Nanobody design against a bacterial methyltransferase-like protein

The target was a bacterial methylated-DNA-protein-cysteine methyltransferase-like protein.

Target sequence: MGFFEEVYEAVKNIPKGKVSTYGQIAKLIGRPRSAKVVGWALHSNPYFGVVPCHRVVNRKGELSGGFAFGGSEIQKKMLEQEGIAFDNMGTINLEKYLWKF

Starting nanobody, numbered sequentially along the chain: QVQLVESGGGLVQAGGSLRLSCAASGFTESPDFEGWYRQAPGKEREFVAAIDWDEGTTYYADSVKGRFTISRDNAKNTVYLQMNSLKPEDTAVYYCAVDIEYPDKEFGFKTYWGQGTQVTVSS

Predicted complex (target, then binder):
């Protein structure tokens, strides 16, 4: 299984209404120092709607702005439709929403 | 202004080899990733190979792993894709791409694209 497939398979497991971080995904696939590369892999993803890459955020709960399907505005709307709330700074409370697997 | 110029495409028989080149210019900051994508008629553009600018680590799609090699010549600001053991299913337009992380958006990337070069592999 190639690197991209490993990332996509890990991301597919994130439940609706939860998020993961780039670092958490990197750890799950056995590459704990590859959070940037995970972010890049998800940016390169052509499978809108198939792989829930919108559910991956950084360690501060911030949206990347490089979400391949319309930037952070679209990512935010998708997460809000799944019941995730943002604070006034546009940040997600990871204590509440981080996927605990 | 950012420019990516591909070359090296063409017609080749199955089992043959081609070397693609991508000359990059006009970047004010170092790329984070440089690489190649391809798009066959009627299909979505797919990732082929990339190189991490800082660390030199290479990444390949499973379909090309072991057959294609990506490399970079820093002096010429050029990225190469050596394509060996070509198959008819490798037929596509190959696009050079550069990914640069947004300044204030950790792990968000902007992609710059070349115009593409046709690779046709006949059986």
């Amino acid at each position: 299984m190639g690197f991209f497939e490993e990332v996509y398979e890990a991301v597919k497991n994130i439940p609706k209404g939860k998020v993961s971080t780039y670092g958490q995904i990197a750890k799950l696939i056995g590459r704990p120092r590859s959070a940037k590369v995970v972010g890049w892999a998800l940016h390169s993803n052509p499978y809108f709607g198939v792989v829930p890459c919108h559910r991956v955020v950084n360690r501060k709960g911030e949206l990347s702005g490089g979400f391949a399907f319309g930037g952070s505005e679209i990512q935010k709307k998708m997460l809000e439709q799944e019941g995730i709330a943002f604070d006034n700074m546009g940040t997600i409370n990871l204590e509440k929403y981080l996927w605990k697997f | 202004q950012v420019q990516l110029v591909e070359s090296g495409g063409g017609l080749v028989q199955a089992g043959g080899s081609l070397r693609l080149s991508c000359a990059a210019s006009g970047f004010t900051e170092s790329p984070d990733f440089e690489g190649w994508y391809r798009q066959a008629p009627g299909k979505e553009r797919e990732f082929v190979a990339a190189i991490d600018w800082d660390e030199g680590t290479t990444y390949y799609a499973d379909s090309v792993k072991g057959r294609f090699t990506i490399s970079r010549d820093n002096a010429k600001n050029t990225v190469y894709l050596q394509m060996n053991s070509l198959k008819p299913e490798d037929t596509a337009v190959y696009y050079c791409a550069v990914d640069i992380e947004y300044p204030d958006k950790e792990f968000g990337f902007k992609t710059y694209w070349g115009q593409g070069t046709q690779v046709t592999v006949s059986s």

Every structure and outcome described here was computed, not measured.

The first candidate combined D99→G and F107→N, both in CDR3, and gave a predicted gain. D99 had hydrogen-bonded to the target's W40 and packed against it, whereas glycine only grazed it. N107 kept the phenylalanine's contacts with target Y22 and A35 but released K36. The surrounding packing shifted too: the binder's A97 met W40 as F47, A50 and Y59 left it, while F33 reached target K36 and Y59 reached target F4. Smaller side chains may have let the surfaces settle together better, though neither edit was tested alone. This became the current lead.

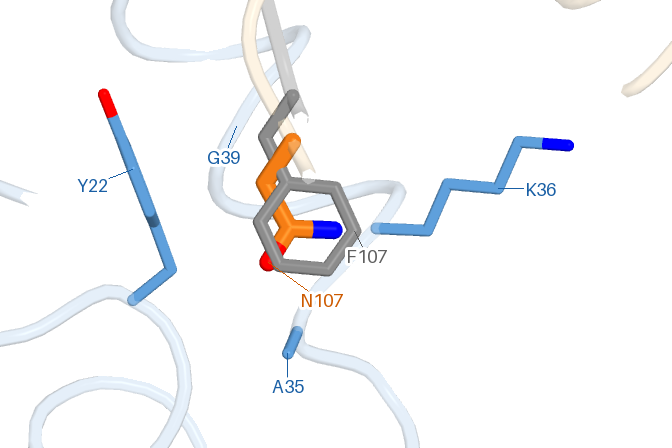
F107→N beside target Y22, A35, K36 and G39, with the old side chain gray, the new one orange and target residues blue. Here and below, any dashes link polar atoms that lie close in one sampled model; the discussion ignores those that don't recur across predictions.

Y102→M with E106→Y, also in CDR3, produced a predicted loss. Y102 had rested on the target's G65 and G66, and methionine found no lasting contact. Y106 packed against target N58 and R59 but gave up the glutamate's salt bridge to R59. Glycines leave backbone exposed, which may suit a flat ring better than a flexible chain.

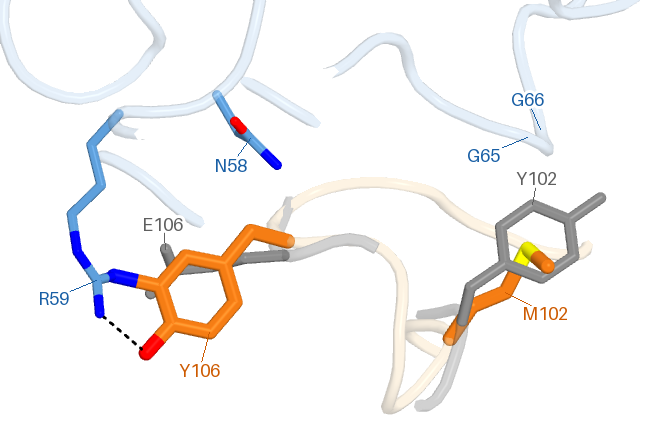
E106→Y and Y102→M with target N58, R59, G65 and G66.

A large predicted loss followed F33→L in CDR1 and T111→Y in CDR3. F33 had packed against target K36, V37 and W40, and T111 against W40. The candidate could not be placed reliably, so its new contacts were unknown. Removing one ring and adding another beside W40 could each have spoiled the fit.

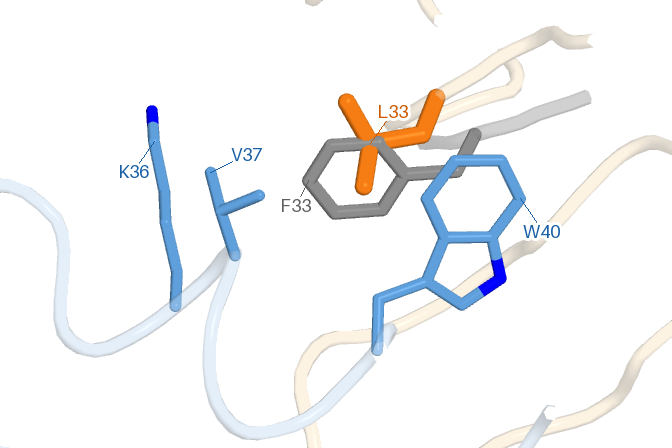
F33→L with target K36, V37 and W40.

The next candidate carried D32→E and F33→Y in CDR1, and the result was a large predicted loss, with no dependable binding arrangement. D32 had formed a salt bridge with the target's K36. Glutamate kept the charge but added length, and tyrosine kept the ring but added a hydroxyl. That such mild changes cost so much suggested a closely fitted patch.

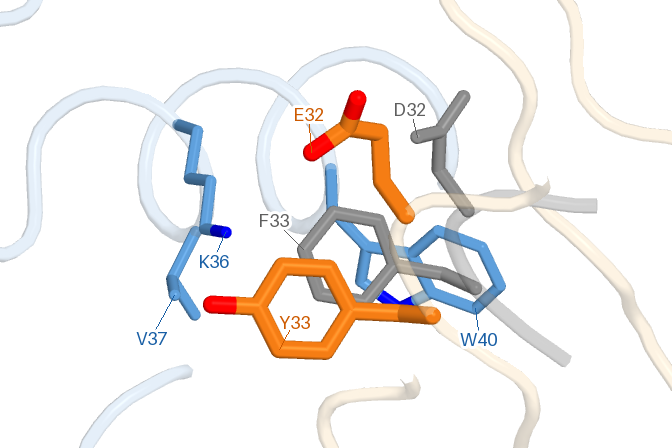
F33→Y and D32→E with target K36, V37 and W40.

Pairing D32→I with E106→T brought a large predicted loss. Isoleucine did not stay in contact with the target, and T106 lay against target S64 instead of pairing with R59. The salt bridges to K36 and R59 thus vanished together, leaving their separate worth unclear.

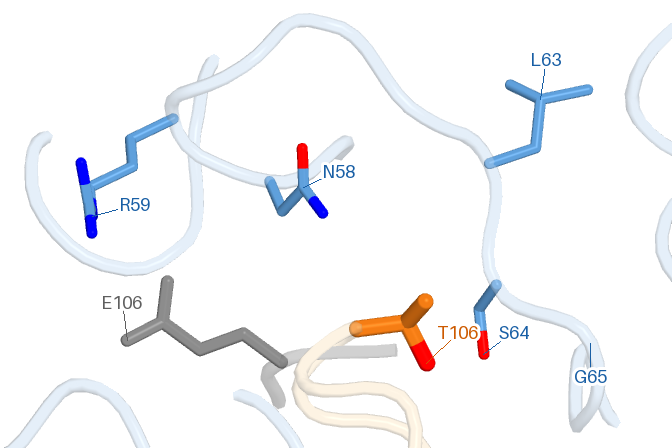
E106→T with target N58, R59, L63, S64 and G65.

For F33→S with F109→W, the predicted loss was large. F109, in CDR3, had lain along a target helix, against K36, G39, W40 and H43. No trustworthy placement emerged, but serine probably covered too little of the F33 patch, and tryptophan may have been too broad for the F109 site.

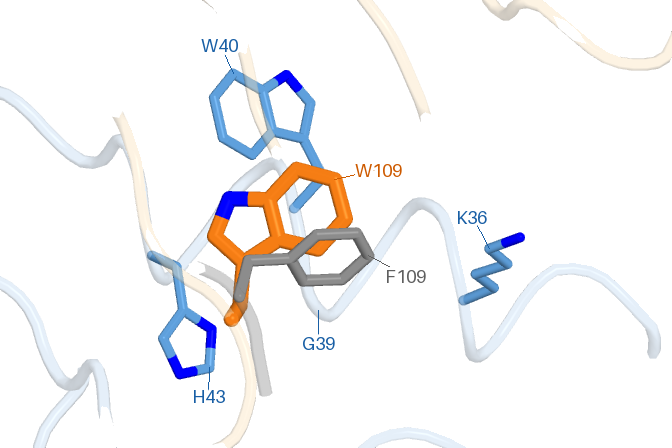
F109→W, laid onto the earlier design's pose, with target K36, G39, W40 and H43.

V98→I and T111→I in CDR3 led to a large predicted loss. V98 had only brushed the target's W40, while T111 packed on it. The position of the edited binder was uncertain; extra bulk, or removal of the threonine hydroxyl, may have disturbed this region.

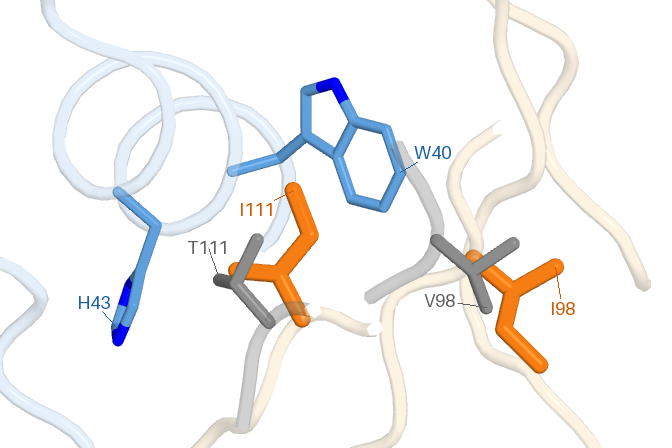
T111→I and V98→I with target W40 and H43.

E34→M in CDR1 and W53→L in CDR2 yielded a predicted gain. Neither original residue had held a steady contact. M34 just reached the target's W40, and L53 stayed clear. Elsewhere, the binder's T111 switched from packing on W40 to hydrogen-bonding with it. Removing a charge near that ring might have helped, but the contacts explained little. Both edits were carried into the current lead.

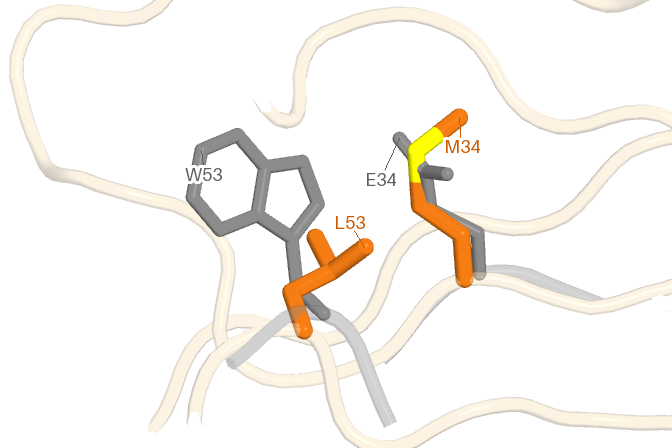
E34→M and W53→L, with no target residue close enough to be drawn.

F33→D with Y59→W came out as a large predicted loss. Y59, in CDR2, had packed against the target's hydrophobic F3, F4 and V37. With no reliable complex to inspect, plausible causes were a carboxylate beside target V37 and W40, an oversized ring at binder position 59, or both.

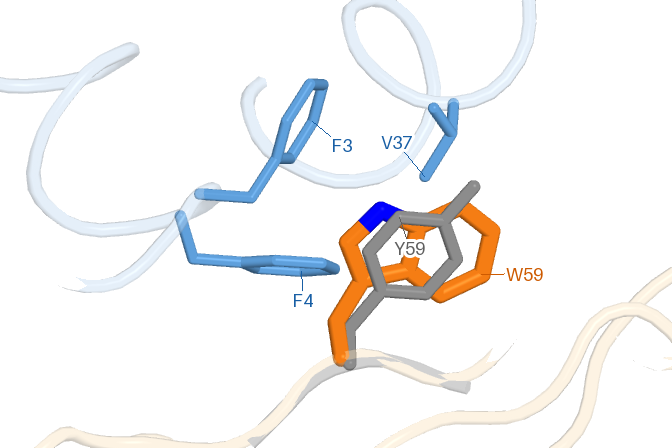
Y59→W, laid onto the earlier design's pose, with target F3, F4 and V37.

With E29→R in CDR1 and E106→P, the prediction was essentially unchanged, and the current lead stayed. Neither residue at position 29 engaged the target steadily. E106 had made a salt bridge with target R59 and a backbone hydrogen bond to N58, whereas proline only skimmed Y22, N58 and E62. Those bonds therefore seemed dispensable, unless proline's rigidity or the new arginine compensated.

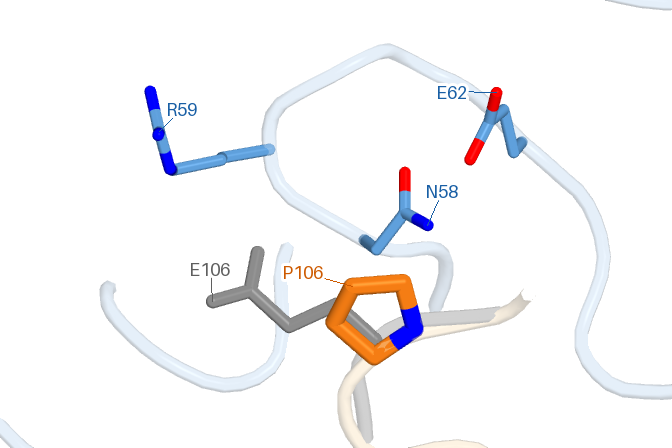
E106→P with target N58, R59 and E62.

Combining F33→D with M34→A gave a large predicted loss and no convincing placement. M34 had touched the target's W40 only lightly, so replacing the well-packed F33 ring with a charge was the likelier cause.

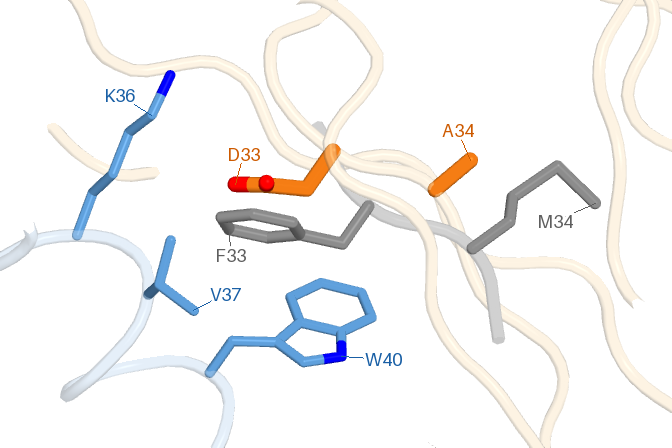
F33→D and M34→A with target K36, V37 and W40.

F33→L, together with G108→K in CDR3, resulted in a large predicted loss. Leucine still packed on target V37 and W40 but missed K36, and K108 grazed target G65 where glycine had grazed S64. The binder's D52 gained a salt bridge to K36, while A50 and Y59 left target F4 and Y59 hydrogen-bonded to target S34. The new polar contacts apparently did not repay the lost packing.

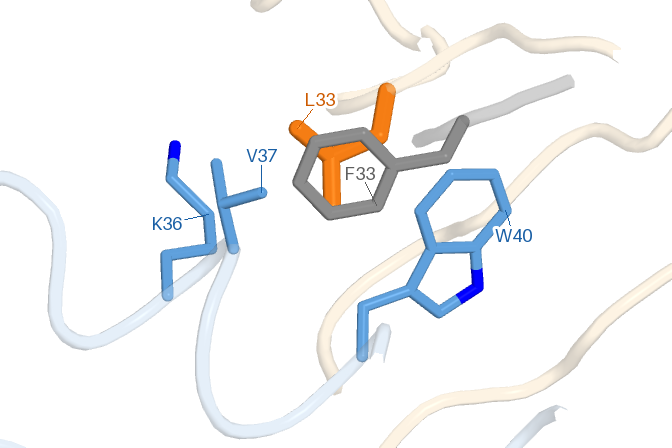
F33→L with target K36, V37 and W40.

The candidate bearing D32→Y and Y59→P showed a large predicted loss. Its placement was unresolved, but tyrosine could not supply the charge that paired with target K36. Proline, lacking an aromatic ring, was unlikely to cover target F3, F4 and V37, and may have distorted the binder's strand.

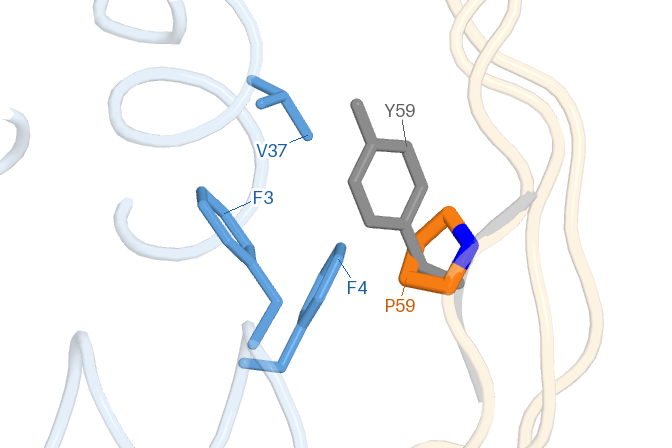
Y59→P, laid onto the earlier design's pose, with target F3, F4 and V37.

G35→M in CDR1 and V98→W registered a large predicted loss, again without a reliable complex. Both original residues had made only glancing contact with the target's W40. Such light contact need not mean spare room, and the larger side chains may have crowded W40 or the nanobody's own fold.

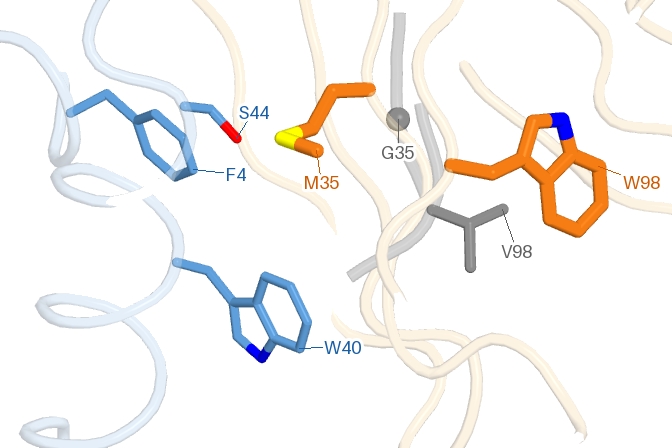
G35→M and V98→W with target F4, W40 and S44.

The outcome of E101→Y and Y102→F in CDR3 was a large predicted loss. Y101 packed on the target's K36, which glutamate had only brushed, but F102 lost hold of target G65 and G66. The binder's N107 also left target A35, while E106 gained packing on N58. Methionine at position 102 had lost the glycines too, so a ring alone seemed insufficient. The hydroxyl may have mattered, or Y101 may have shifted the loop.

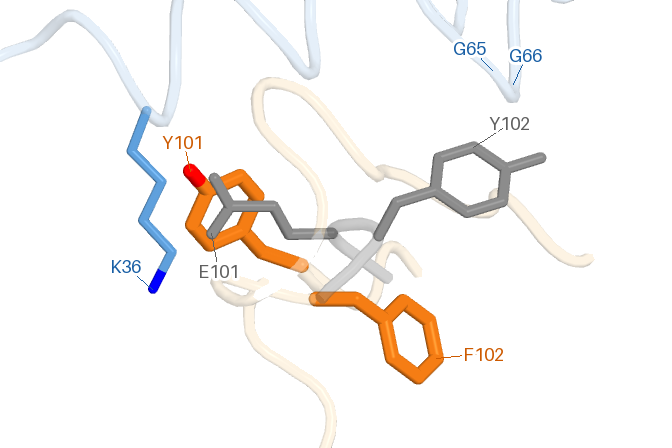
Y102→F and E101→Y with target K36, G65 and G66.

K105→Y with F109→E, both in CDR3, returned a large predicted loss. K105 had lightly touched the target's N58, E62, L63 and G65. No dependable arrangement was found, but exchanging the F109 ring for a charge beside target G39 and W40 was the more obvious liability.

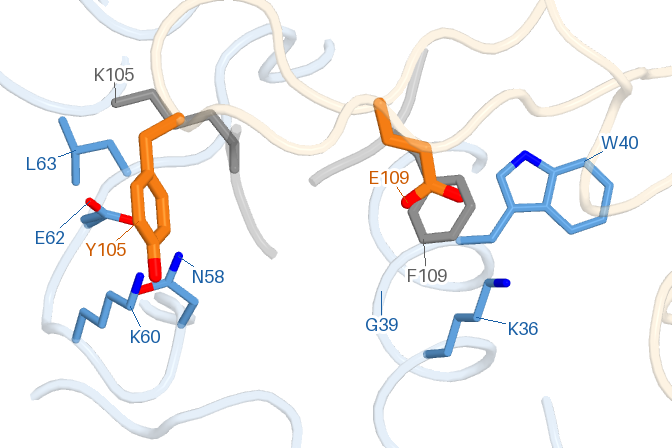
K105→Y and F109→E, laid onto the earlier design's pose, with target K36, G39, W40, N58, K60, E62 and L63.

The best design overall carried E34→M, W53→L, D99→G and F107→N. It represented a large predicted gain over the start, with moderate confidence in its modelled interface.

Final sequence: QVQLVESGGGLVQAGGSLRLSCAASGFTESPDFMGWYRQAPGKEREFVAAIDLDEGTTYYADSVKGRFTISRDNAKNTVYLQMNSLKPEDTAVYYCAVGIEYPDKENGFKTYWGQGTQVTVSS

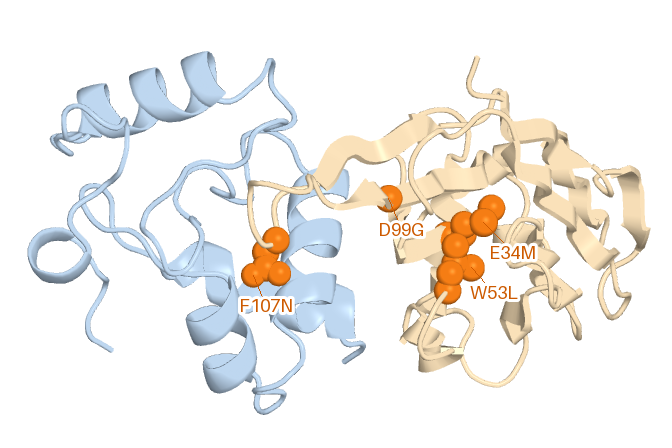
The whole final complex, with the target pale blue, the binder pale orange and side chains that differ from the start as orange spheres.

The predictions favored a binder fitted closely around the target's K36, V37 and W40, although paired edits left each position's role an inference. They favored phenylalanine at binder positions 33 and 109, aspartate at 32 to pair with target K36, tyrosine at 59 against target F3, F4 and V37, and tyrosine at 102 over target G65 and G66. Near W40, they favored small binder residues at 35, 98 and 99, and threonine at 111 for a hydrogen bond. Methionine at 34, leucine at 53 and asparagine at 107 accompanied the gains, while the salt bridge from position 106 appeared negotiable. The changes to avoid were added bulk or negative charge beside W40 and replacement of the interface aromatics at 33, 59, 102 and 109, even by close chemical relatives.